A two-helix minibinder for a putative bacteriophage protein

The target, a putative bacteriophage protein from Acetobacteraceae, possibly one domain of it: MPMLDVSDLLDDPDFCQTIVVTRMQDGTDGRGEATVEKTTFEFHGVVVPITSQELLRLPDAERLSGGISLYSRFNLLAGDGALSADEIIANNKTYTVVSVDDWGAFGAGFSVARCALLALQNED

The starting binder, 67 residues long: LSRKEKRRIYDEAPEDLQNHLRKMSEFKREAPRMSGKEQERRFEELAAELRRLLKRYVEAMRELAKQ

Here is the predicted structure of the unmutated complex.
Amino acid sequence: MPMLDVSDLLDDPDFCQTIVVTRMQDGTDGRGEATVEKTTFEFHGVVVPITSQELLRLPDAERLSGGISLYSRFNLLAGDGALSADEIIANNKTYTVVSVDDWGAFGAGFSVARCALLALQNED
Amino acid sequence: LSRKEKRRIYDEAPEDLQNHLRKMSEFKREAPRMSGKEQERRFEELAAELRRLLKRYVEAMRELAKQ
């Protein structure tokens, strides 16, 4: 009997859309100098808009002009003190990953990333 | 499904998904206190509903995009 799991939908390229991610990693060169490496990946996921009420629950909500929930099997990074958050491109818009709800320990595994539209604004 | 019904599903689905994700988050917090059998059973139920909600959203979105 087939298991009904989100993961089988997330593996289906006809169900999902292509997402491009850019990841920044700190490193060192051959001389020990600090560097930032930029790596690009593609994966498949489902993009759902974040409601206005849910958007207000995100950190720094007053600076957000839009957001999405991204369902995928790709391990996105929300960032921390040592790592920058991943930047994704979906529907010709660029987002930064704000949080990741990881379900890797359950079933076949998946994740839900909340991503905010990347906007650089100079406010008075 | 009529176009009116597809539009309603599309408009309402983000909140429905978020509400269901909150139920799943509550389960995740309780899961360490469950037996493996109970944990698997509860997750299968929650995941099946999440799958259904996602599928309904994507299908409605695509049908509306056909104009």

The site is largely hydrophobic. It includes the target's strand residues V46, V48, P49 and Y71, the aromatic loop residues W103, F106 and F110, and a patch formed by L4, V6, L9 and F15, with charged residues such as E54, R57 and D101 alongside. Binding was never measured, and every structure and effect described here comes from a predictive model.

Each variant is compared with the template, the best design so far. Replacements are always in the binder.

K28I, in helix 1, is predicted to weaken binding greatly. The lysine forms a salt bridge with target D101, hydrogen-bonds to the D102 backbone and lies against W103 and F106. With isoleucine, the model cannot place the binder reliably, plausibly because a short, nonpolar side chain can make neither polar interaction.

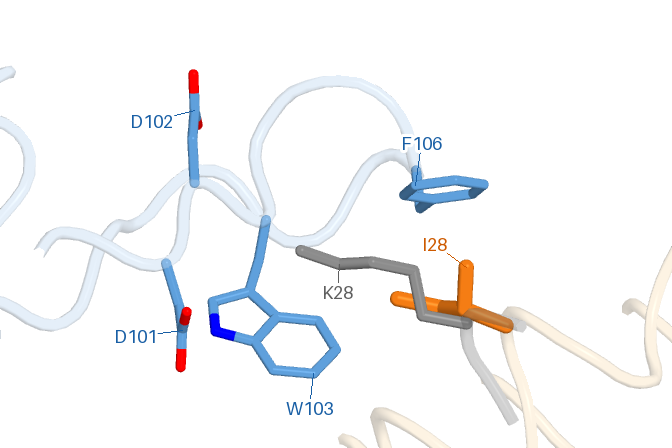
K28I with target D101, D102, W103 and F106, showing the old side chain in gray, the new in orange and target residues in blue. These views use one predicted model apiece and draw its polar contacts as dashes; the text goes by what most predictions agree on, which may be fewer bonds.

L17F, also in helix 1, leaves predicted affinity essentially unchanged. The phenylalanine keeps leucine's contact with target V48 and adds P49, but binder L21 loses target Y71 and V112. The larger ring seems to redistribute packing without improving it.

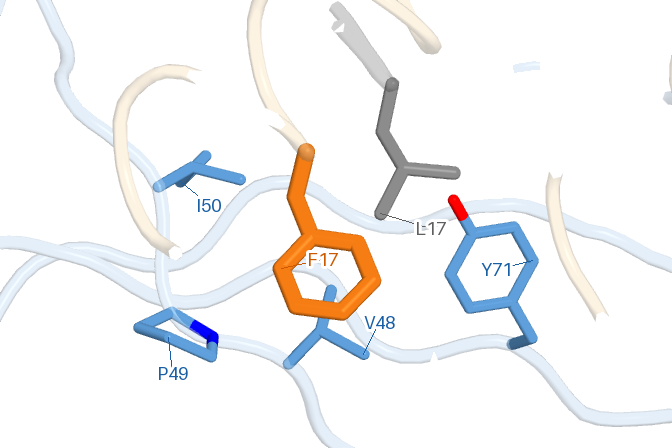
L17F with target V48, P49, I50 and Y71.

A31P is inferior by the score. Alanine touches target F106, whereas proline finds no consistent partner. Binder F27 also loses F106, and K28 loses its salt bridge. Proline lacks a backbone NH and may distort this part of helix 1.

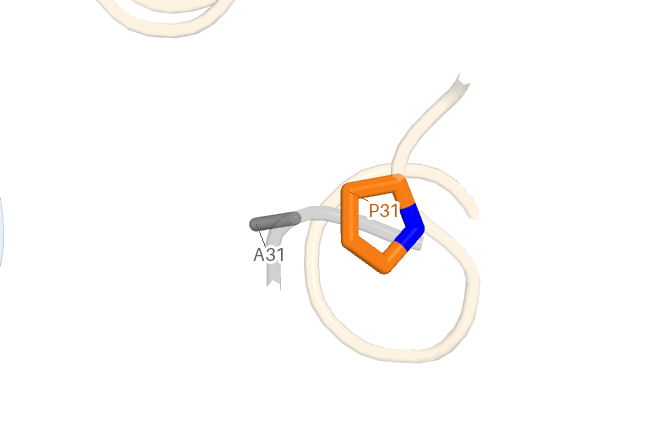
A31P, with the old binder overlaid on the new pose and no target residue near enough to draw.

K55L, in helix 2, is predicted to strengthen binding and becomes the template. Lysine touches target F15, while leucine reaches both F15 and L9. A nonpolar side chain probably suits this greasy patch better than a charged one.

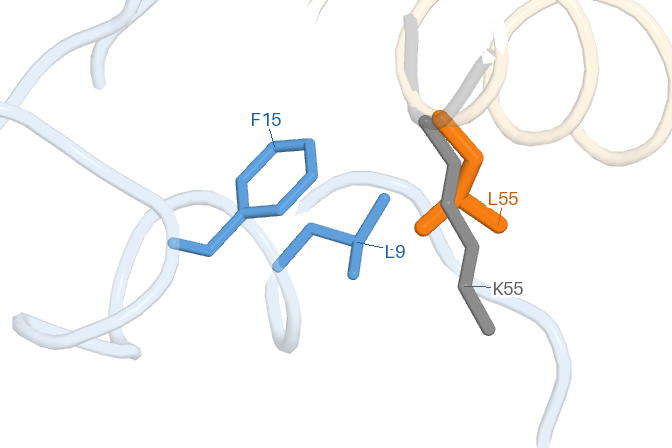
K55L with target L9 and F15.

With P14I, predicted affinity increases, and the replacement is kept. In helix 1, isoleucine extends proline's contact with target V48 to include P49, and binder Y57 gains target V46 and V47. Closer hydrophobic coverage of the strand is a likely reason, although binder V58 loses V46.

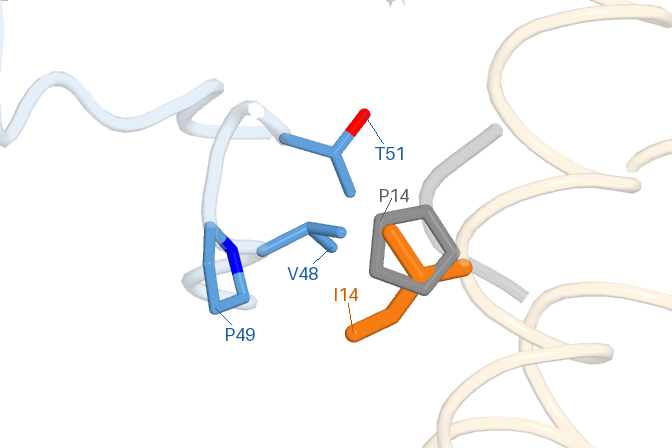
P14I with target V48, P49 and T51.

L21M + S25Q is superior by the score, so both helix 1 replacements join the template. Methionine retains target Y71 but gives up V112. Serine only grazes target D101 and W103, whereas the longer glutamine hydrogen-bonds to D101. That bond is an appealing explanation, but neither replacement is tested alone, so the credit belongs to the pair.

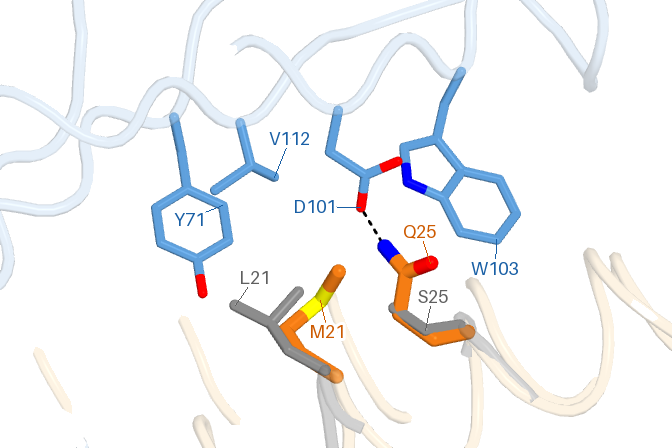
L21M + S25Q with target Y71, D101, W103 and V112.

R62H, in helix 2, makes little difference to predicted binding, and the template stands. Arginine hydrogen-bonds to the backbone of target D14 and F15, while histidine holds no lasting contact. Those bonds apparently contribute little.

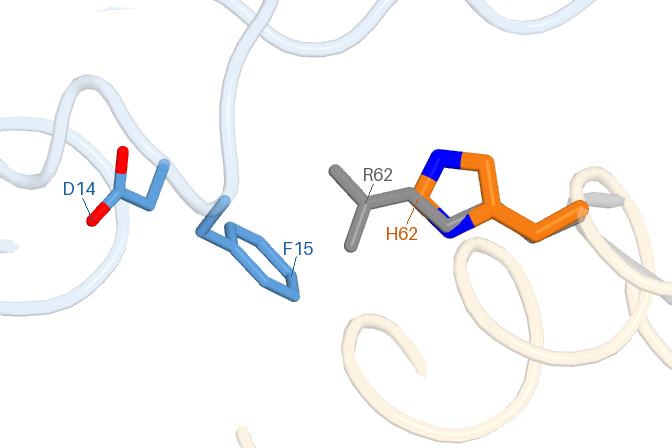
R62H with target D14 and F15.

R51E scores level with the template. In helix 2, arginine lies against target L4 and L9 and hydrogen-bonds to the D5 backbone. Glutamate keeps only L9. Tolerance of a charge reversal suggests that this position does not depend on charge.

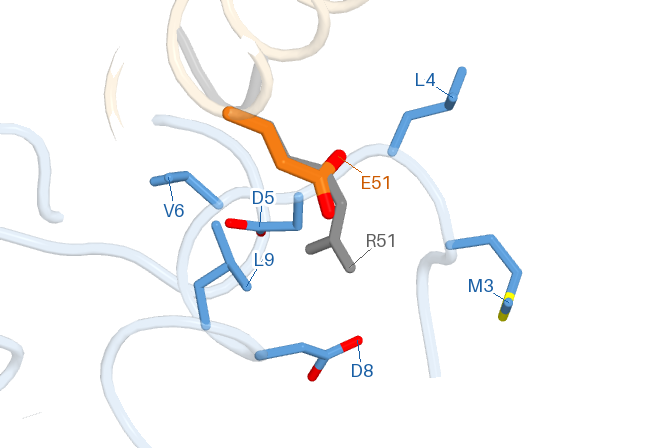
R51E with target M3, L4, D5, V6, D8 and L9.

Predicted affinity decreases with K28E + L50I. Glutamate still touches target W103 and F106, but loses lysine's polar bonds and puts a negative charge beside D101. In helix 2, isoleucine keeps leucine's contact with target V6 but loses F110. Charge repulsion is a plausible cause, though the poorer packing at position 50 may share the blame.

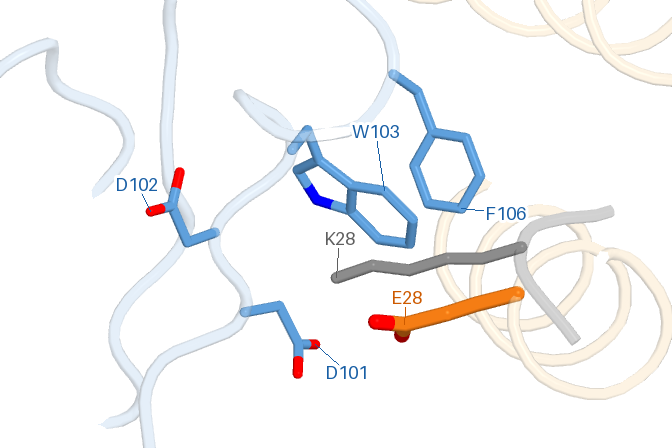
K28E with target D101, D102, W103 and F106.

R51S has no clear effect on predicted affinity. Serine retains target L4, loses L9, and hydrogen-bonds to the backbone of L4 and V6 instead of D5. Position 51 thus appears tolerant of size as well as charge.

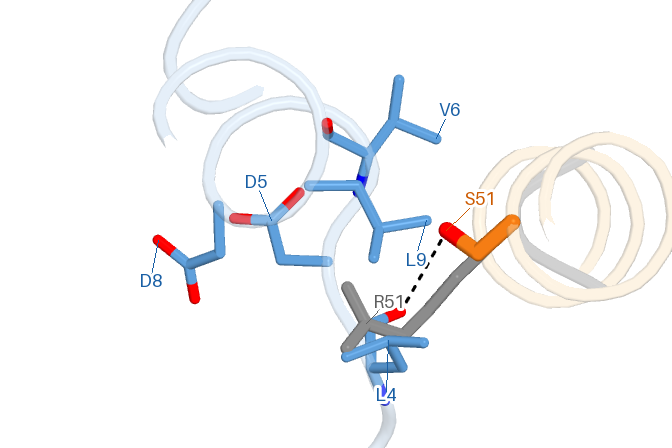
R51S with target L4, D5, V6, D8 and L9.

A31S is neutral by the score. Serine touches target F106 just as alanine does. This fits the idea that proline's difficulty here comes from its constrained backbone, since another small residue is accepted.

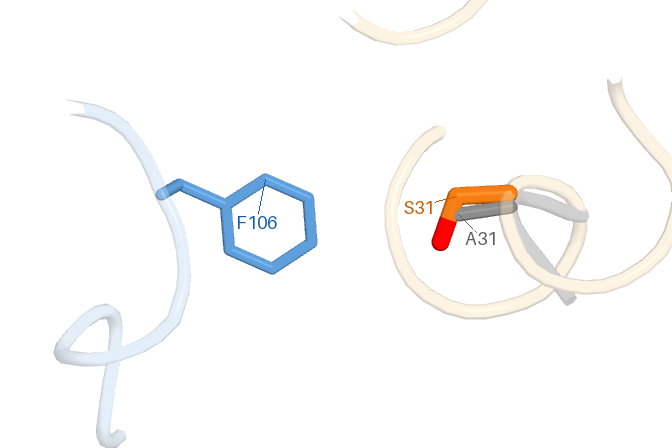
A31S with target F106.

Under R62Q, predicted affinity holds steady. Like histidine, glutamine gives up the backbone bonds to target D14 and F15 and forms nothing stable in return. A hydrogen bond seen in a model need not be important, perhaps because water can satisfy the same groups.

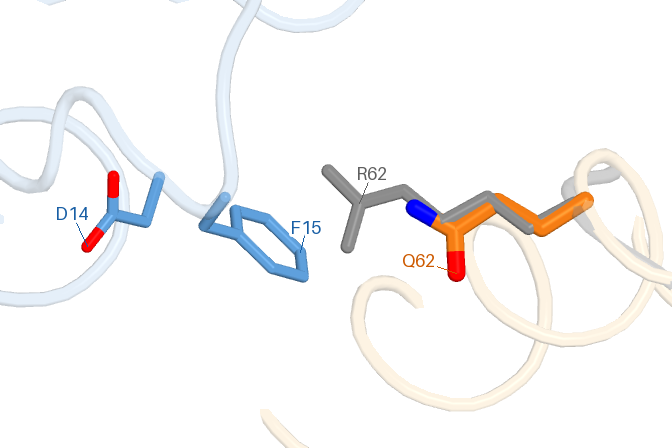
R62Q with target D14 and F15.

K28R is predicted neither to strengthen nor to weaken binding, so lysine stays. Arginine preserves the salt bridge with target D101, the D102 backbone bond and the contacts with W103 and F106, although some aromatic packing lapses elsewhere. Together with the isoleucine and glutamate variants, this points to a preference for a long, positively charged side chain.

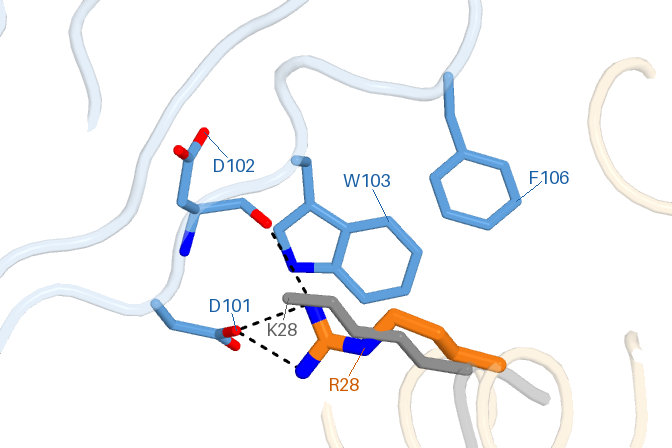
K28R with target D101, D102, W103 and F106.

Q18N + L55K is on a par with the template and is not adopted. In helix 1, the shorter asparagine loses glutamine's hydrogen bonds to target T51 and E54 but still touches E54. The restored lysine reaches target L9 and F15, as leucine does, and binder E15 gains a salt bridge with target R57. The effects may offset each other, or leucine's earlier advantage may depend on context.

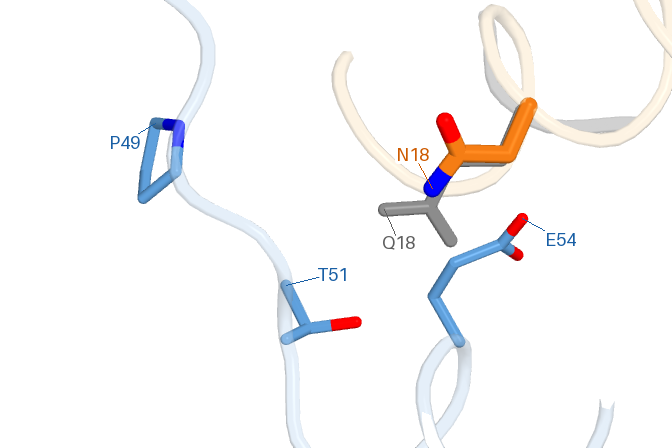
Q18N with target P49, T51 and E54.

A48I, in helix 2, brings no appreciable change in predicted affinity. Alanine has no regular contact with the target, and isoleucine merely brushes target L4. The position probably lies too far out for added bulk to help.

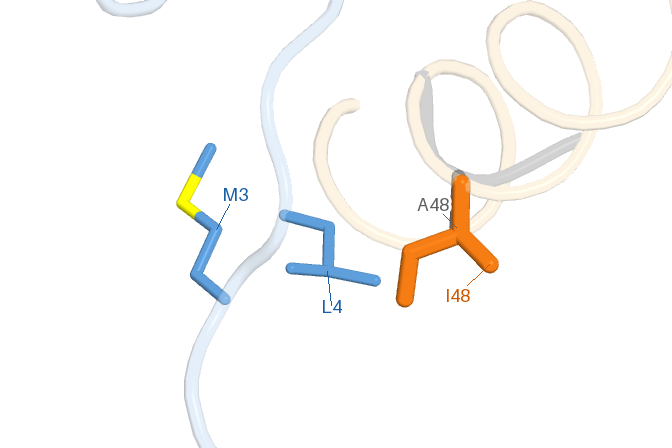
A48I with target M3 and L4.

M24Y is predicted to weaken binding. In helix 1, tyrosine keeps methionine's contact with target W103 and adds F110. However, binder F27 loses W103, L17 loses target Y71, and K28 loses its salt bridge with D101. The rigid ring may displace its neighbors, costing more than it gains.

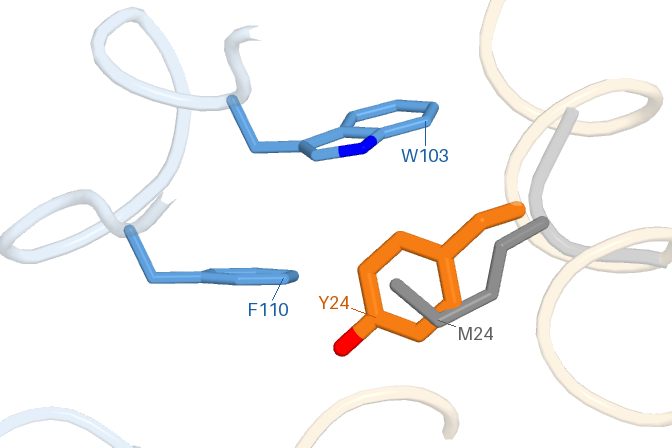
M24Y with target W103 and F110.

The best design overall carries P14I + L21M + S25Q + K55L. It is far superior to the starting binder by the score, and its interface is predicted with confidence.

Its sequence: LSRKEKRRIYDEAIEDLQNHMRKMQEFKREAPRMSGKEQERRFEELAAELRRLLLRYVEAMRELAKQ

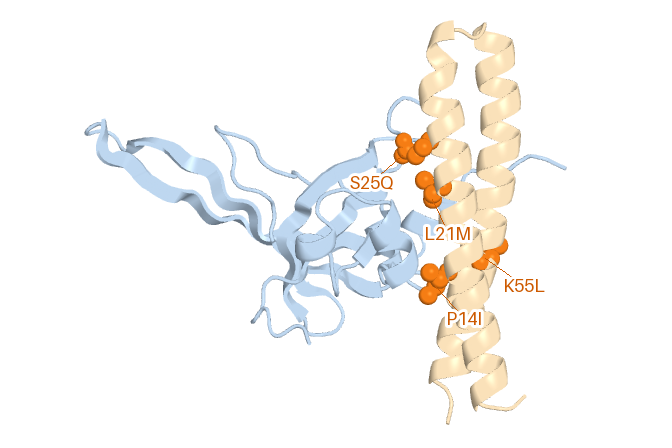
The whole final complex, with the target in pale blue, the binder in pale orange and side chains that differ from the start as orange spheres.

Against this target, the predictions favor a long, positive side chain, lysine or arginine, at binder position 28, facing target D101. All the variants that score worse lose that salt bridge or a reliable pose altogether. Next to it, they favor Q25, which hydrogen-bonds to D101, in combination with M21 against target Y71.

The rest of the modelled interface is mainly hydrophobic. Binder I14, L17 and Y57 cover the target strand around V48, and binder L55 and V58 meet target F15, with L55 also reaching L9. Binder M24, F27 and F43 surround target W103, while binder L50 and L54 cover target V6. Several of these positions are never varied, so their roles rest on contacts alone. Position 31 accepts a small alanine or serine, and positions 48, 51 and 62 tolerate the replacements tried without predicted gain.

The predictions argue against isoleucine at 28, glutamate there at least when paired with L50I, proline at 31 and tyrosine at 24. They favor added hydrophobic contact where it leaves the network around target D101 and W103 intact.